Side-chain changes in a nanobody designed against a DsrE family protein

The target is a DsrE family protein from a Chloroflexota bacterium, and the sequence used may be one domain of it. The site spans two helical stretches and the neighbouring strands and loops.

Target sequence: MHLVLCLLSGPRSEGAHTVKALATAALEGGHRVSVFLAGDGTGHGETLAPLRQAGARVVGCSADAAVRGWDRPGMPGRGSFVDLGEMAADADHLLVF

Starting binder, a 123-residue nanobody: QVQLQESGGGLVQPGGSLRLSCAASGDTDDVTAMGWYRQAPGHQRELVAVKRSIVRAKYTESVKGRFTISRDNARKMVYLQMNSLKPEDTAVYYCNAKVRPDDPTSDEEYDYWGQGTQVTVSS

Backbone model:
């Protein structure tokens, strides 16, 4: 199974906690997990590092990050909505937060 | 590239215990999971236990409650404590590491394997 989680809400919202919980459960089940960060969601740098270290693919929109000043080395904002399109085409489930 | 070296296999009586160790070396920064698989003659290699960093360890049903996986991330070690061993546990045990390169354009996760260590439970 491929679960895609699109995180639009910023670091001060509840969305990240839900994404972390769902991603953790799916990884435990042996499923593929992709997290795409867009808009304010591109501000979730280090808070999502444990998911990436556990095997989730984490990609952020670099343009959205740059507009917000989060376009720095080590931040996940090294992608674009083209990557989300590819993820969505392969996804069994796409959820937005 | 990741290299894995297992140790701790051997011959043990039913009901006995063994502790397997596996050391990872090389480019270990992108290791996302470490675990143990086993293969008995005439069987496909099967998962025994896997540990991802923040994720609860997963075990095959036949070893739950008897085997415990643990990781020392600082030393890039993984261990398998095997208690209450049964003849059915006889197999070659392989250490496994999964690696996801830091490449946002790829969904690849690669497996690396050790040479294997024999565990024999005599009956």

Numbering runs sequentially along each chain and follows no antibody scheme. All structures and outcomes come from comparing computed models, and none is measured.

At the start, the binder's CDR2 lies against target helix residues L27, E28, P50 and A54, while T32 in CDR1 rests on target Q53, A54 and G55. CDR3 runs along target G55 to V59 and reaches target R32 and R78. Every change is made in the binder. Each mutant is built from and compared with the incumbent, the best design so far, and its changes are kept only if it ranks better.

1. R100Y with D102N, both in CDR3, ranks far worse than the starting design. Binder R100 hydrogen-bonds to the backbone of target G55 and lies along A56 and R57, while binder D102 forms a salt bridge with target R78. The mutant cannot be placed reliably, and either loss could be responsible.

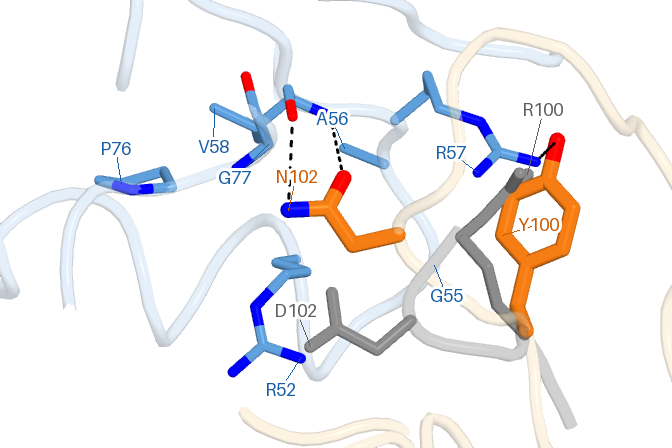
R100Y and D102N near target G55, A56 and R57, with old side chains gray, new ones orange and target residues blue. Each close-up shows one of several predicted models, with close polar atoms joined by dashes; the text goes by what most predictions agree on, which may be fewer bonds.

2. S53G, R56L and R100E together rank far worse. Binder S53 only grazes the target, but binder R56 pairs with target E28, which leucine cannot do by charge. Position 100 also reverses its charge beside the target G55 backbone. No dependable pose emerges, so these causes are only inferred.

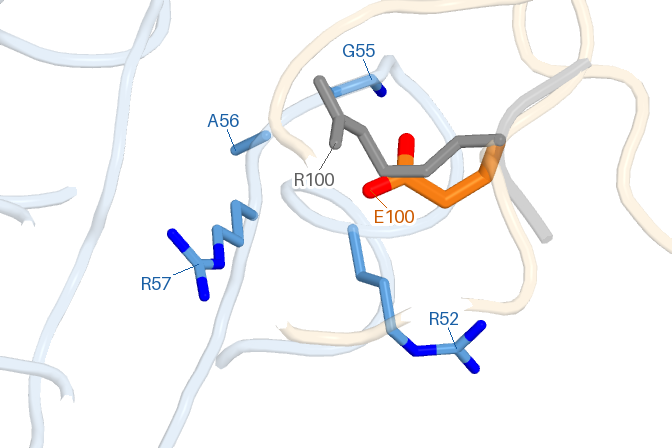
R100E near target G55, A56 and R57, laid onto the incumbent's pose.

3. The mutant carrying R52D, R100Y and P104T ranks far worse. The original residues hydrogen-bond to target A54, G55 and R57, respectively. Disturbing so much of one short target segment may explain why the binder's placement becomes uncertain.

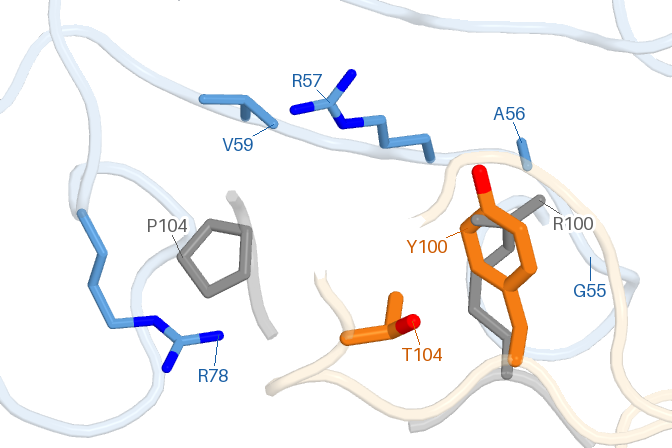
R100Y and P104T near target G55, R57 and V59, laid onto the incumbent's pose.

4. Combining V31T, D102Q and T105W gives a far worse ranking. Binder V31 and T105 are peripheral, whereas D102 pairs with target R78. Glutamine removes that charge and tryptophan adds bulk near target R57, but without a reliable pose the cause stays open.

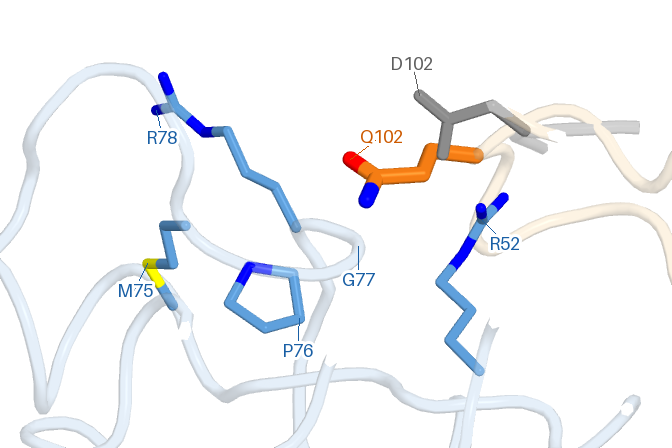
D102Q near target P76, G77 and R78.

5. V55I with D102N ranks worse. Binder V55 sits against target L27 and E28, where isoleucine must fit an extra carbon, and asparagine gives up the charge facing target R78. The pose is uncertain, and neither change is isolated.

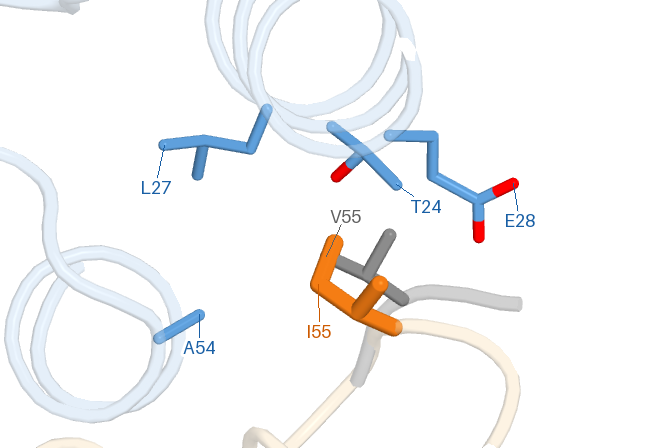
V55I beside target T24, L27 and E28.

6. With V55A and P104E, the design ranks far worse and has no dependable placement. Alanine offers less surface to target L27 and E28. Glutamate replaces a rigid ring resting on target V59 and R78, so poorer nonpolar packing at either position is plausible.

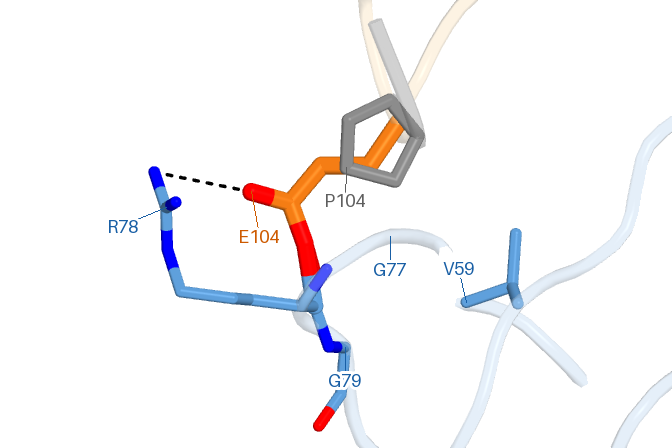
P104E near target V59 and R78.

7. S53N with I54N, both in CDR2, ranks better and becomes the incumbent. Where serine made only glancing contact, binder N53 lies against target Q53 and hydrogen-bonds to its backbone. Binder N54 keeps isoleucine's contact with target P50 and adds hydrogen bonds to the P50 backbone and to Q53. Binder R52 shifts its packing from target A54 to L27, and binder D107 gains a salt bridge with target R57. These gains apparently outweigh the bonds lost from binder D102 to target R78 and from binder P104 to target R57.

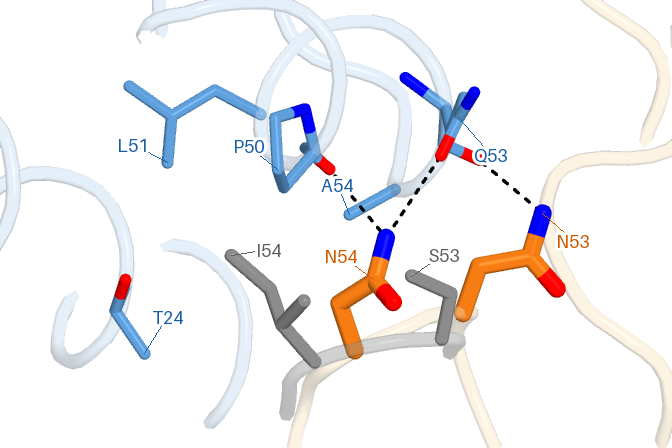
S53N and I54N beside target P50, Q53 and A54.

8. T32V, N54I and R100L rank far worse than the new incumbent. Each swaps a polar side chain for a hydrocarbon along target P50 to A56. Isoleucine and leucine cannot reproduce the side-chain hydrogen bonds of binder N54 and R100, which may contribute to the unsettled pose.

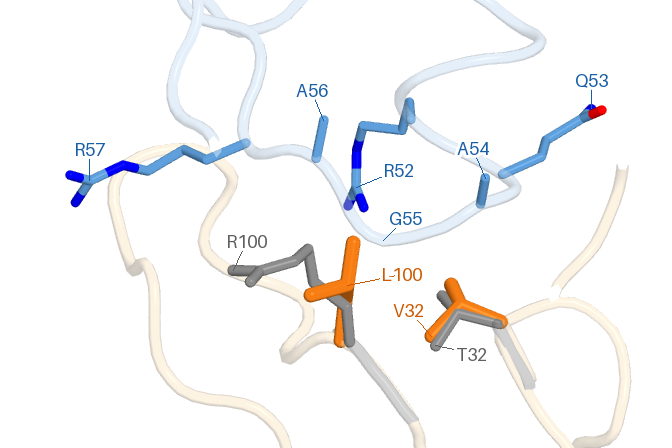
T32V and R100L near target Q53, A54, G55 and A56.

9. A far worse ranking follows T32V, R52Y and D102G, with no trustworthy pose. Binder D102 has no stable contact in the incumbent. Suspicion therefore falls more on binder T32, against target Q53 to G55, and binder R52, which touches target L27 and bonds to the A54 backbone.

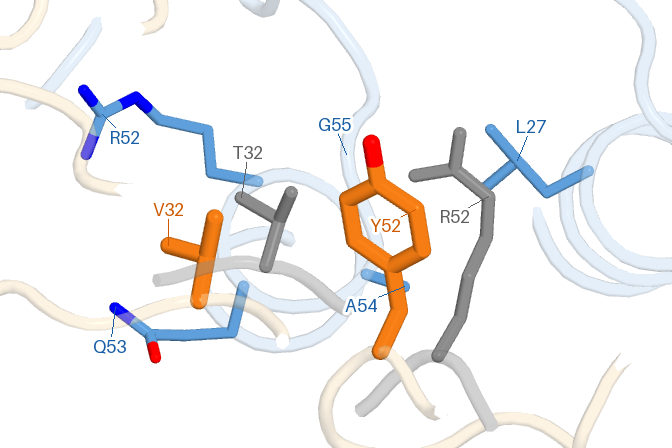
T32V and R52Y near target L27, Q53 and A54.

10. R56F, R100Q and P101K rank far worse as a set. They remove the salt bridge to target E28, shorten the side chain reaching target G55, and replace a proline that may shape CDR3 without steadily touching the target. The mutant's own contacts cannot be read reliably.

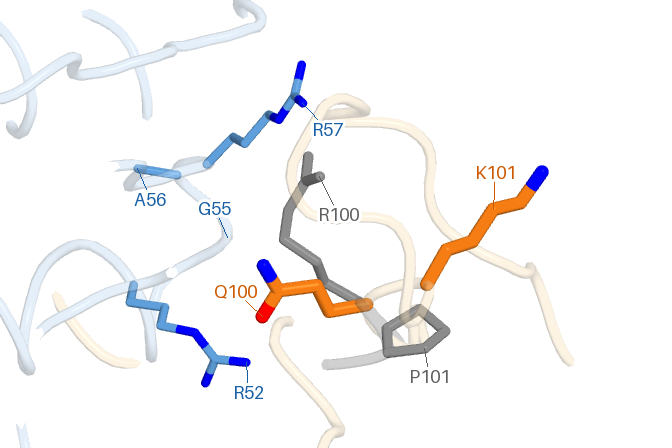
R100Q and P101K near target R52, G55 and R57, laid onto the incumbent's pose.

11. The R56Y, K58S and P104S mutant ranks far worse, and its placement is doubtful. Binder R56 pairs with target E28, and binder K58 hydrogen-bonds to the target G29 backbone, while binder P104 is now marginal. Losing both positive groups at this helix end is a possible cause.

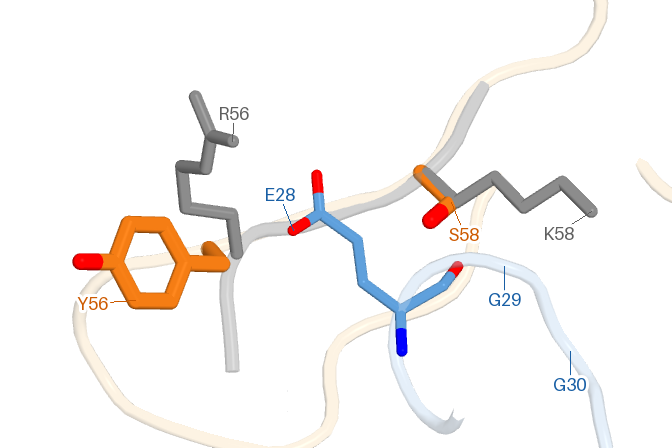
R56Y and K58S near target E28, G29 and G30, laid onto the incumbent's pose.

12. T32S with R100N ranks far worse. Serine lacks a methyl group that may help cover target Q53 to G55, and asparagine may be too short to reach target G55 and A56 as arginine does. No reliable pose is available to confirm either idea.

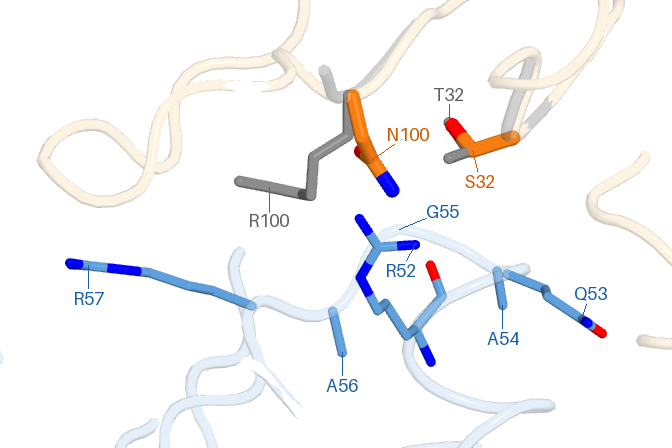
T32S and R100N near target Q53, G55 and A56, laid onto the incumbent's pose.

13. N54Y with P104G ranks better, and both changes carry forward. Tyrosine gives up the bond to the target P50 backbone but still hydrogen-bonds to target Q53, and it now lies against both residues. Glycine drops proline's faint contacts, and binder K58 settles against target G29. The ring's broader coverage is a likely benefit, although a more flexible CDR3 could also contribute.

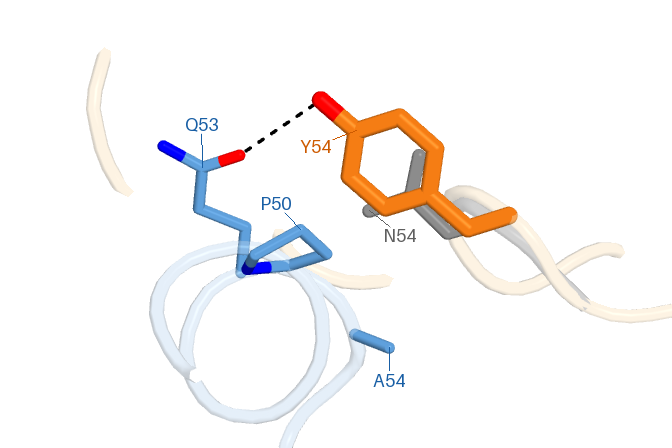
N54Y beside target P50, Q53 and A54.

14. Together, R56K, D102L and D107F rank worse. Lysine preserves the salt bridge with target E28. In the incumbent, binder D102 and D107 pair with target R52 and R57, and their replacements only lie against those arginines. Phenylalanine also reaches target H2, E86 and M87, but the added surface seems not to repay the lost charge pairing.

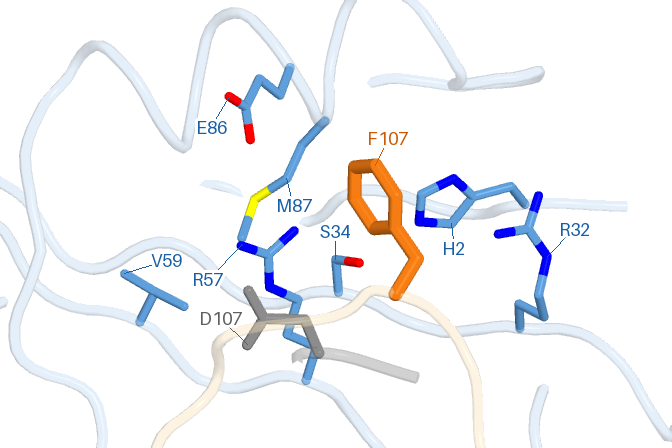
D107F among target H2, R57, E86 and M87.

15. R100M with S106T ranks about level, so the incumbent stays. Methionine loses the hydrogen bond to target G55 but rests on target R52 and G55. Binder T106 brushes target R52, and the binder P101 backbone gains a hydrogen bond to it. Arginine at 100 is thus replaceable here, perhaps because methionine is also long and flexible.

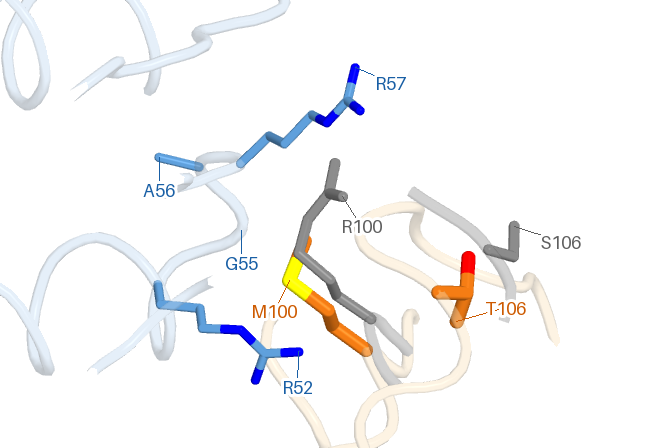
R100M and S106T near target R52, G55 and R57.

16. K58R, D102E and S106T rank better and form the next incumbent. Binder R58 hydrogen-bonds to the backbone of target E28 instead of G29, and covers target G29 and G30. Its broad guanidinium group may suit this helix end. Binder E102 loses the salt bridge with target R52, and binder T106 only skims target R57. Elsewhere, binder E108 gains a salt bridge with target R32, and binder R100 loses its packing against target G55. No single change can be credited.

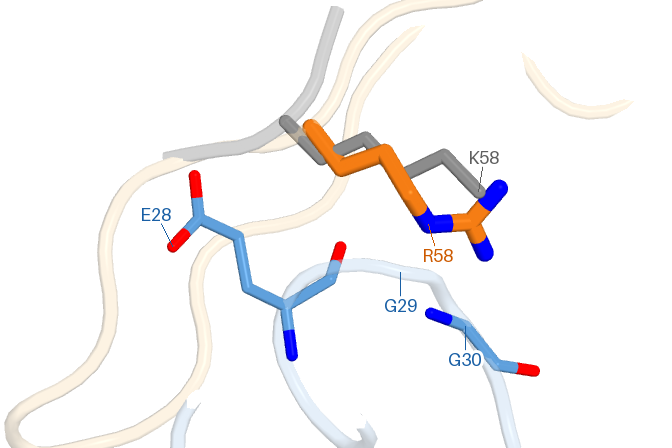
K58R beside target E28, G29 and G30.

17. The ranking is worse with R56P, D103G and D107N. Proline still touches target E28, and glycine loses only a faint contact with target G77. Asparagine turns the salt bridge with target R57 into a hydrogen bond. Altered loop shape may matter, but the contacts do not identify the cause.

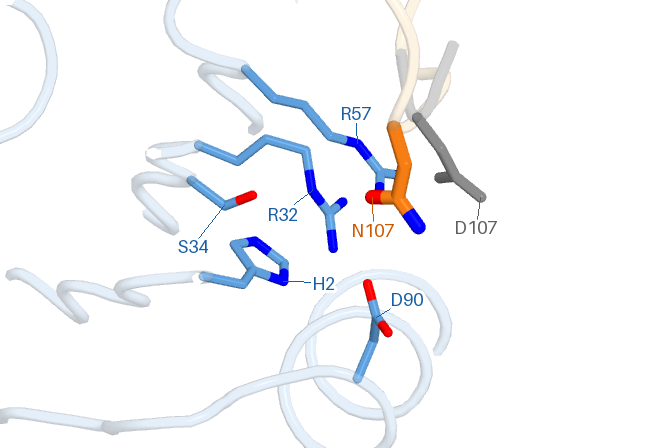
D107N near target R32, R57 and D90.

18. Y54K with G104D ranks far worse, and the pose shifts. Lysine scarcely meets target P50 and Q53, losing tyrosine's packing and hydrogen bond. The backbone of binder G104 bonds to target R57 in this incumbent, whereas aspartate holds no stable contact. Both CDR2 and CDR3 therefore lose contact, and either could drive the result.

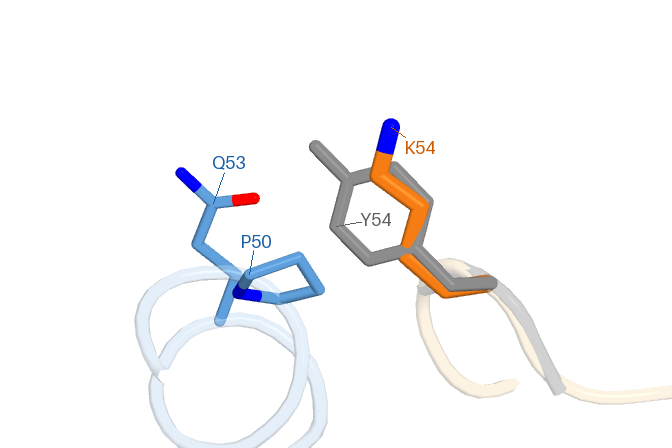
Y54K beside target P50 and Q53.

19. G104Y with D107N leaves the ranking essentially unchanged and is not kept. Tyrosine retains the backbone bond to target R57 and spreads over target V59, G77 to G79 and D83. Asparagine again reduces the salt bridge with target R57 to a hydrogen bond. The effects may cancel, or both may be small.

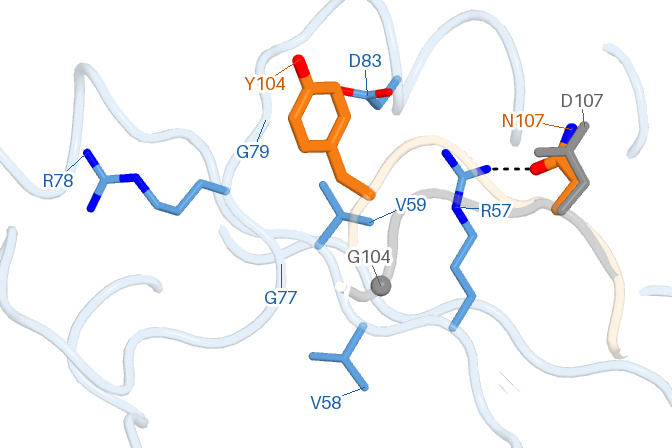
G104Y and D107N near target R57, V59, R78 and D83.

The best design is mutant 16, which differs from the start by S53N, I54Y, K58R, D102E, P104G and S106T. It ranks far better than the starting design, and its interface is predicted with confidence.

Final sequence: QVQLQESGGGLVQPGGSLRLSCAASGDTDDVTAMGWYRQAPGHQRELVAVKRNYVRARYTESVKGRFTISRDNARKMVYLQMNSLKPEDTAVYYCNAKVRPEDGTTDEEYDYWGQGTQVTVSS

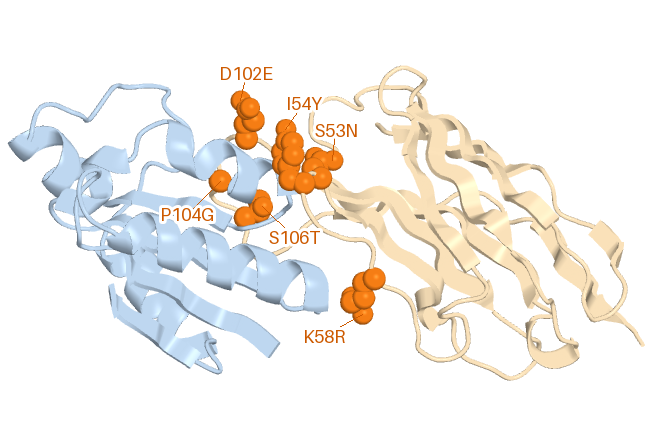
The final complex, with the target pale blue, the binder pale orange and side chains that differ from the start as orange spheres.

Against this target, the predictions favor a CDR2 that combines close packing with hydrogen bonds to exposed backbone. Every improvement includes a change there: an amide at binder position 53 for target Q53, a hydrogen-bonding side chain at 54, best as tyrosine, for target P50 and Q53, and arginine at 58 for target E28 to G30. Binder R52, V55 and R56 cover target L27 and E28, and the compact binder T32 covers target Q53 to G55.

In CDR3, the predictions favor a long side chain at 100, arginine or methionine, and acidic residues at 107 and 108 facing target R57 and R32. Binder positions 104 and 105 bond to target R57 through their backbone, with glycine or tyrosine accommodated at 104. The changes to avoid are short, acidic or aromatic residues at 100, acids at 104, lysine at 54, loss of the positive charges in CDR2, and hydrophobic replacements for the acids that face target arginines. Each warning rests on mutants with several changes, so it applies most firmly to those combinations.